Interviewer: What chemical problem does this site pose?

Designer: The target, ribonuclease P protein component 4 from Methanococcus vannielii, mixes lysines and arginines with exposed hydrophobic side chains. Our nanobody has to cover the greasy patches without stranding charges away from water. All structures and binding effects here are computed, not measured.

Interviewer: The target sequence is: MKLKKKFLEKSKNIANERIDILMNFAQKELRCEKKERSKNYVLLSKKIAMRMRMPFPKEWRRRICKNCGSFLIYGKNSSVRIKSKNYSHVVITCLECKHIFRIPIKKSK

The starting nanobody is: QLQLVESGGGLVQAGGSMRLSCAASRNIEYYYMGWHRQAPGKQRELVAKIEGERTDYADSVKGRFTISRDNTKNTVYLQMNSLKVEDTAVYYCAAVSITEGRVYWGQGTQVTVSS

In silico complex, binder last:
Amino acid sequence: MKLKKKFLEKSKNIANERIDILMNFAQKELRCEKKERSKNYVLLSKKIAMRMRMPFPKEWRRRICKNCGSFLIYGKNSSVRIKSKNYSHVVITCLECKHIFRIPIKKSK
Amino acid sequence: QLQLVESGGGLVQAGGSMRLSCAASRNIEYYYMGWHRQAPGKQRELVAKIEGERTDYADSVKGRFTISRDNTKNTVYLQMNSLKVEDTAVYYCAAVSITEGRVYWGQGTQVTVSS
């Protein structure tokens, strides 16, 4: 039981590292205007998380369009609007498929 | 974490110009940046923001202030022209991290416009 739990945790750590590498490749390929390669890296990353039955990492989750799978470069292939008066949330529109996301902003003290 | 340091403030005569800088401790390409100000006894208000290539301004500063950024220097600027006494305030740089859902603030720089 203890060894099985330790092995699973190590496997999830390896999976997180692989996802991080692939998502950085997705970003790099998109900056080189290779959209299909970028989407393939995003797809591979999602497959790893699914196989490991782990949630997609928080730092990358908001950089993927949930509707079309595009890597989001804020301000380029996605529109970002910030409720700056009270900083309550961010509205992101994917320009590839027009899907809209809302992300809450935590208040700082 | 992300640190923001404002500079460039000081005393200036009405009608004058001043440029504020906000140096970030890391790459700002994926942050949404803005300038706010707080005059004595008043609430902090948005002055200007830059979201990728798009800029937006408070009505009170449109045509007089320009926000810009240099990603190679991790720096955001606020060019302030035709300064008025009512522009006197502490100016704060803000950075919004979309992935973290957080706002980071600098410590502020004083701008004083004398008549």
């Amino acid at each position: 039981m203890k060894l099985k739990k330790k092995f699973l945790e190590k496997s999830k750590n390896i999976a997180n590292e692989r996802i991080d590498i692939l998502m950085n490749f997705a970003q790099k390929e998109l900056r080189c205007e290779k959209k299909e390669r970028s989407k393939n890296y995003v797809l591979l990353s999602k497959k790893i998380a699914m196989r490991m039955r782990m949630p997609f990492p928080k730092e990358w989750r908001r950089r993927i369009c949930k509707n079309c799978g595009s890597f989001l470069i804020y301000g380029k292939n996605s529109s970002v609007r910030i409720k700056s008066k009270n900083y309550s949330h961010v509205v992101i529109t994917c320009l590839e498929c027009k899907h809209i996301f809302r992300i809450p902003i935590k208040k700082s003290k | 974490q992300l640190q923001l340091v404002e500079s460039g403030g000081g005393l200036v005569q009405a009608g004058g110009s001043m440029r504020l800088s906000c140096a970030a401790s890391r790459n700002i390409e994926y942050y949404y940046m803005g300038w706010h100000r707080q005059a004595p006894g008043k609430q902090r208000e948005l002055v200007a923001k830059i979201e990728g290539e798009r800029t937006d301004y408070a009505d009170s500063v449109k045509g007089r202030f320009t926000i810009s950024r240099d990603n190679t220097k991790n720096t955001v600027y606020l060019q302030m022209n035709s300064l008025k006494v009512e522009d006197t305030a502490v100016y704060y740089c803000a950075a919004v991290s979309i992935t973290e859902g957080r706002v980071y603030w600098g410590q502020g720089t004083q701008v004083t416009v004398s008549s």

Numbering runs sequentially along each chain. Is the binder's Gly101→His variant expected to keep, gain or lose binding?

Designer: It is expected to lose binding. Gly101, in CDR3, hydrogen-bonds backbone to backbone with target Lys106. With histidine, no reliable pose emerges, so the cause is unclear.

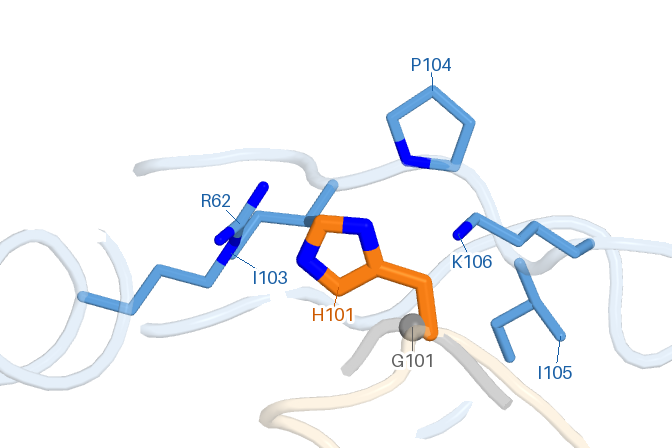
Gly101→His near target Arg62, Ile103 and Lys106, with the old residue gray, the new one orange and the target blue. Each close-up shows one of several predicted models, with close polar atoms joined by dashes; only those that persist from model to model count as bonds in the text.

Interviewer: With Tyr32→Val and Lys49→Tyr, would the complex be more or less stable?

Designer: Less stable, by prediction. Tyr32 in CDR1 rests on target Val80 and Ile82, while Lys49 in CDR2 only grazes Ile82. This design cannot be placed confidently, and either mutation could be responsible.

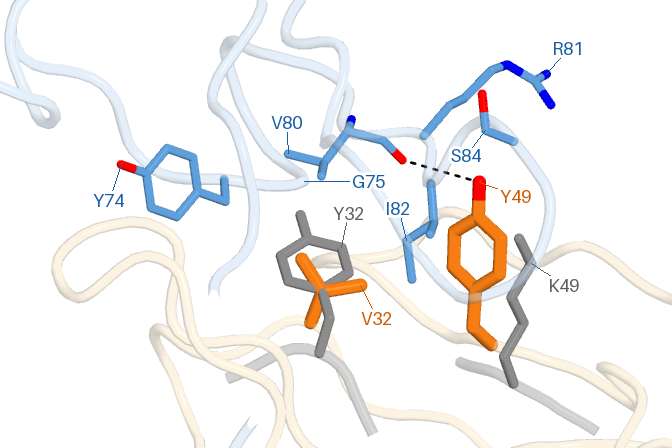
Tyr32→Val and Lys49→Tyr near target Val80, Ile82 and Ser84.

Interviewer: I'm worried Tyr32→Arg might wreck binding. Should I be?

Designer: Yes, binding is predicted to worsen. The pose is uncertain, but a charged side chain is plausibly a poor substitute for a ring covering target Val80 and Ile82.

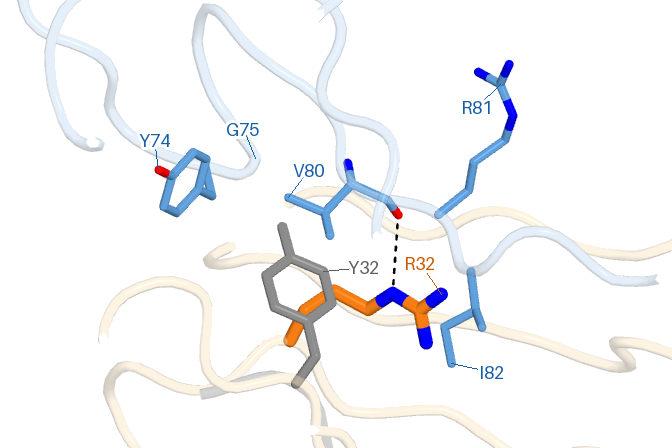
Tyr32→Arg near target Val80, Arg81 and Ile82.

Interviewer: Is binding impaired by Lys49→Leu?

Designer: Yes, in the prediction. The lysine's glancing contact with target Ile82 hardly explains that, and the leucine design offers no dependable pose to inspect.

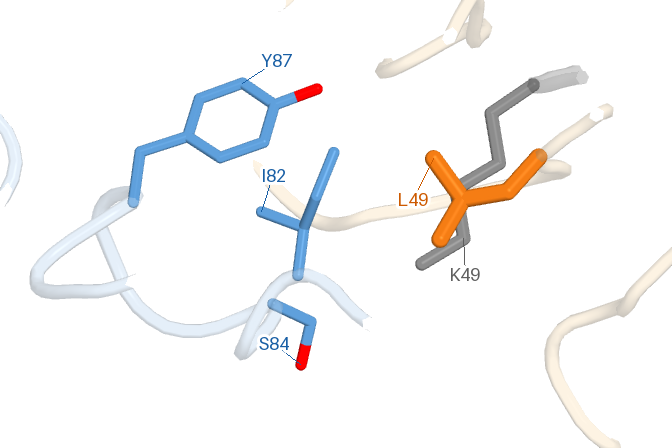
Lys49→Leu near target Ile82, Ser84 and Tyr87.

Interviewer: Would Glu29→Asp with Gly101→Tyr be worth keeping?

Designer: Not especially; predicted binding barely changes. Tyr101 keeps the backbone bond to target Lys106 and lies against Arg62, Val90, Ile92 and Ile103. In CDR1, however, position 29 loses its faint contact with target Arg31, and binder Tyr30 stops packing there. Gains and losses may cancel.

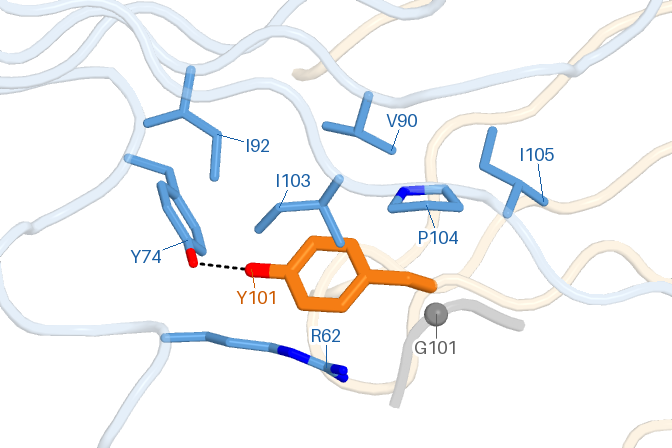
Gly101→Tyr near target Arg62, Val90, Ile92 and Ile103.

Interviewer: Should Tyr32→Ala with Lys49→Tyr keep, gain or lose binding?

Designer: It is predicted to lose binding. Alanine probably cannot cover target Val80 and Ile82 as tyrosine does, but the pose is unresolved and the mutation at 49 may contribute.

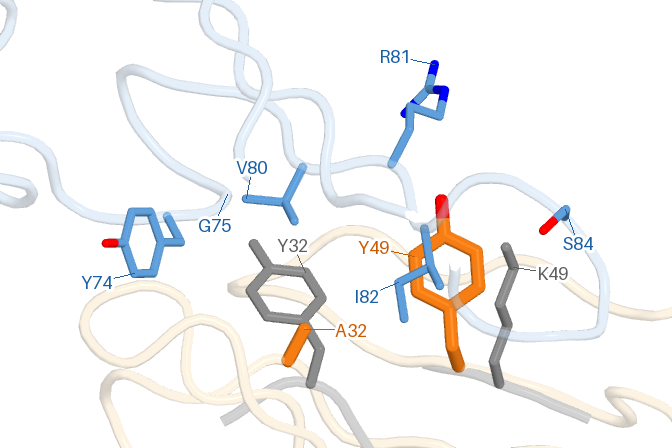
Tyr32→Ala and Lys49→Tyr near target Val80, Ile82 and Ser84.

Interviewer: Would Arg54→His with Thr99→Asp make the complex more or less stable?

Designer: About equally stable, as modelled. In CDR3, Asp99 keeps threonine's backbone hydrogen bond to target Arg62 and replaces packing against Arg63 with a salt bridge. In CDR2, position 54 loses its light touch on target Ser79, and binder Tyr30 lets go of target Arg31. Those losses may offset the charge pairing.

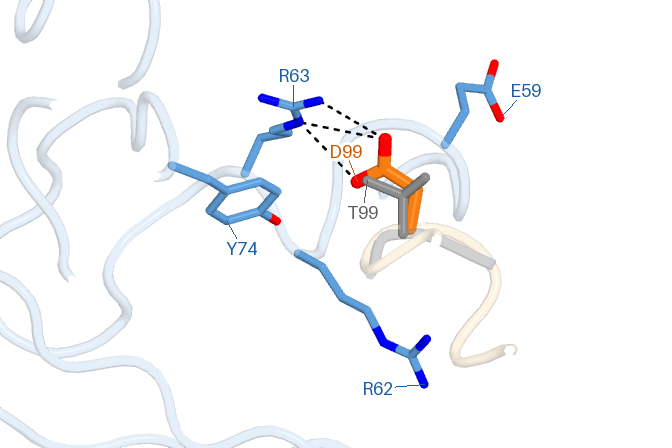
Thr99→Asp near target Arg62, Arg63 and Tyr74.

Interviewer: Should I worry about Val103→Ala?

Designer: No, it seems to leave predicted binding alone. This CDR3 position gives up packing against target Tyr87 and Ile105 but gains backbone bonds with Lys106 and Ser108, perhaps an even trade. The starting design remains the incumbent.

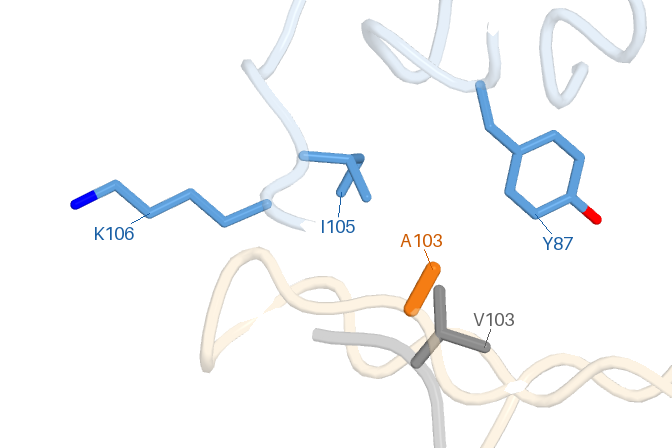
Val103→Ala near target Tyr87, Ile105 and Lys106.

Interviewer: Is binding impaired by Thr99→Asp with Val103→Leu?

Designer: Not at all; it is predicted to be greatly enhanced. Asp99 keeps threonine's contacts and adds a salt bridge with target Arg63 and a hydrogen bond to Tyr74. Leu103 retains target Tyr87, trades Ile105 for Lys107, and pairs its backbone with Lys106 and Ser108. Leucine seems to allow both packing and backbone pairing, though the credit belongs to the mutations jointly. Both carry forward in the new incumbent.

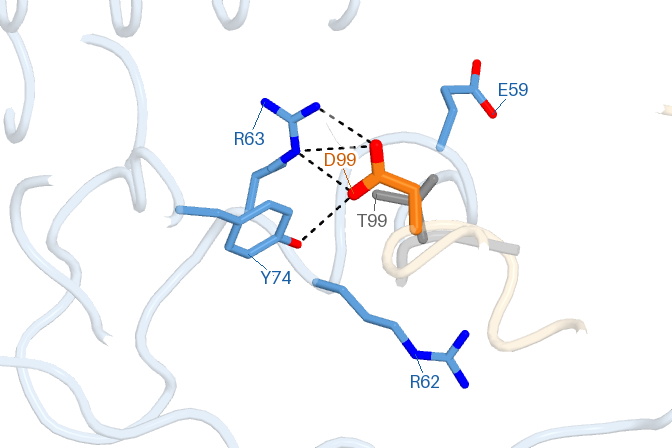
Thr99→Asp beside target Glu59, Arg62, Arg63 and Tyr74.

Interviewer: Would Glu51→Ile be worth adopting?

Designer: Yes, predicted binding improves, and it joins the incumbent. Glu51 in CDR2 has a salt bridge with target Arg81 and a hydrogen bond to the Ile82 backbone. Isoleucine instead settles on target Tyr74 and Val80. Binder Arg54 leaves the like charge of target Arg81 and bonds to the Gly75 backbone, while binder Glu29 pairs with target Arg31. Hydrophobic burial and reduced repulsion may outweigh the lost bridge.

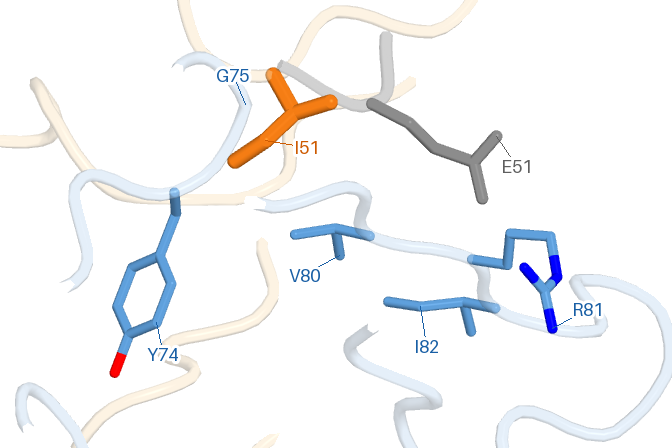
Glu51→Ile near target Tyr74, Val80 and Arg81.

Interviewer: Would Asp99→Thr with Leu103→Val keep, gain or lose binding?

Designer: A large loss is expected. Thr99 keeps only the backbone bond to target Arg62, losing Arg63 and Tyr74. Val103 touches target Ile105 but loses leucine's packing and backbone pairing. Reverting these positions suggests that the pair still matters with Ile51 present.

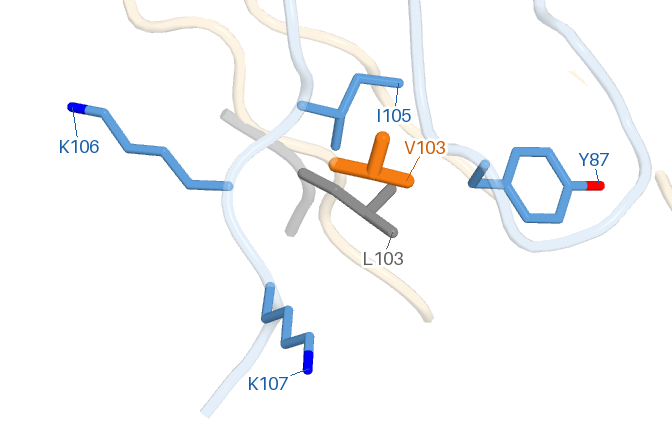
Leu103→Val near target Tyr87, Ile105, Lys106 and Lys107.

Interviewer: Is the complex more or less stable with Arg54→Trp and Ile98→Trp?

Designer: Far less stable, in the model. Trp54 lies against target Tyr74, Gly75, Ser79 and Val80 but lacks arginine's bonds to the Gly75 and Lys76 backbone. In CDR3, Ile98 sits on target Tyr74 and Val80, whereas Trp98 meets Arg62, Tyr74 and Val90. The pose shifts, and CDR1 loses its polar links to target Arg31. The added bulk may push the binder out of place.

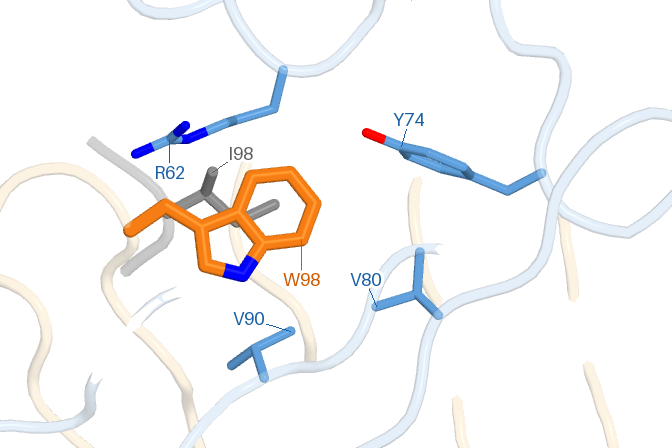
Ile98→Trp near target Arg62, Tyr74, Val80 and Val90, with the old binder laid onto the new pose.

Interviewer: Should I be concerned about Asp99→Asn with Glu100→Asn?

Designer: Yes, binding is predicted to worsen sharply. The salt bridge to target Arg63 goes, as do the bond to Tyr74 and both residues' backbone bonds to Arg62. The asparagines only skim the surface. Removing negative charge beside these arginines is a likely cause, though neither mutation is isolated.

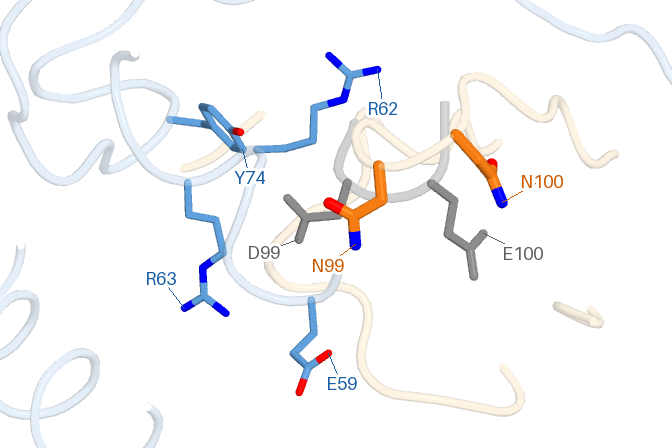
Asp99→Asn and Glu100→Asn near target Arg62, Arg63 and Tyr74.

Interviewer: Does Arg54→Ala impair binding?

Designer: Yes, computed binding is impaired. Arginine reaches the backbone of target Gly75 and Lys76, while alanine makes no lasting contact. A long hydrogen-bond donor appears useful here.

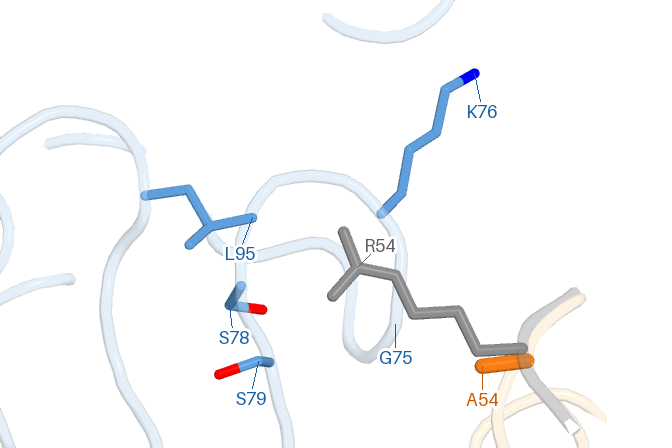
Arg54→Ala near target Gly75, Lys76 and Ser79.

Interviewer: Would Gly101→Pro be worth keeping?

Designer: No, predicted binding declines steeply. Proline retains the backbone bond with target Lys106 and adds packing against Val90, Ile103 and Ile105. Yet binder Glu100 loses its bond to target Arg62, binder Tyr30 its bond to Arg31, and binder Tyr104 its packing against Ser108. The rigid ring may distort the loop.

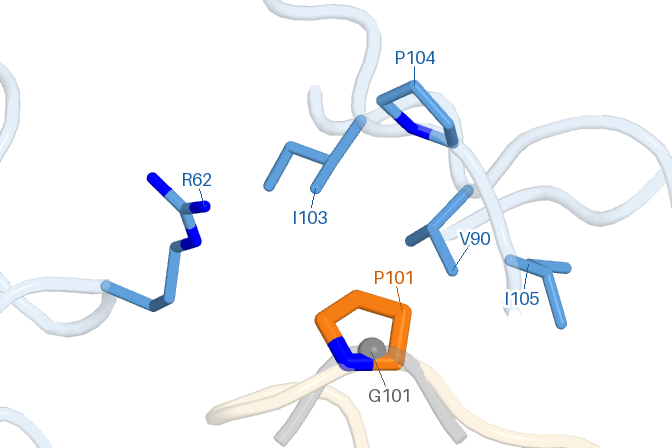
Gly101→Pro near target Arg62, Val90, Ile103 and Ile105.

Interviewer: Is Gly101→Trp with Leu103→Tyr expected to keep, gain or lose binding?

Designer: It is expected to lose a great deal. In the incumbent, these positions pair with the target backbone at Lys106 and Ser108. Large rings might crowd that stretch, but without a trustworthy pose this is conjecture.

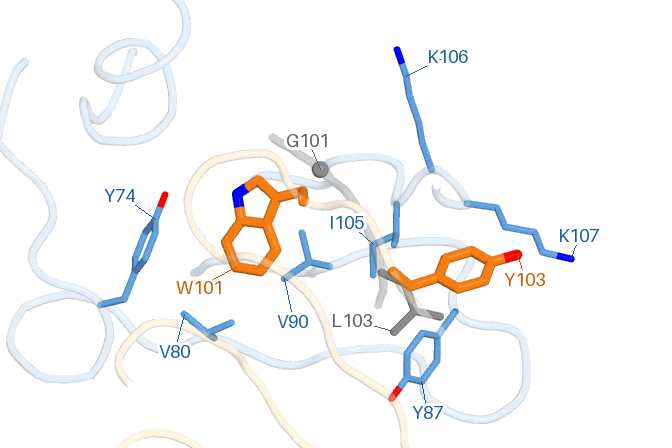
Gly101→Trp and Leu103→Tyr near target Tyr87, Val90, Ile105 and Lys106.

Interviewer: Which design is best overall?

Designer: The one carrying Glu51→Ile, Thr99→Asp and Val103→Leu. It is predicted to bind far better than the start, with a confidently modelled interface.

Its sequence is: QLQLVESGGGLVQAGGSMRLSCAASRNIEYYYMGWHRQAPGKQRELVAKIIGERTDYADSVKGRFTISRDNTKNTVYLQMNSLKVEDTAVYYCAAVSIDEGRLYWGQGTQVTVSS

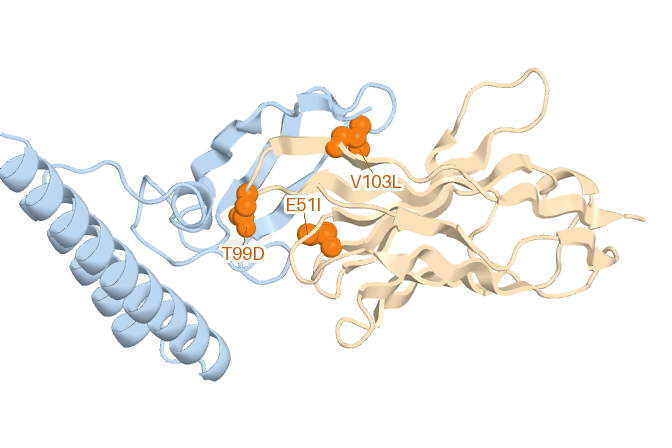
The final complex, target pale blue and binder pale orange, with side chains that differ from the start as orange spheres.

Interviewer: What does this target want from a binder?

Designer: The predictions favor a CDR3 combining aspartate at 99, facing target Arg63, with leucine at 103, against target Tyr87, and a backbone that pairs with target Lys106 and Ser108. They favor aliphatic side chains at 51 and 98 over target Tyr74 and Val80, and arginine at 54 reaching the target backbone.

Around that core, binder Tyr32 covers target Ile82, binder Glu29 and Tyr30 hold target Arg31, and framework His36 and Trp105 meet target Tyr87.

The predictions disfavor the replacements tried at 32 and 49, neutralizing 99 and 100 together, and paired bulky rings at 54 and 98 or at 101 and 103. Glycine is the safest choice at 101: tyrosine is tolerated alongside Glu29→Asp, but histidine and proline are best avoided.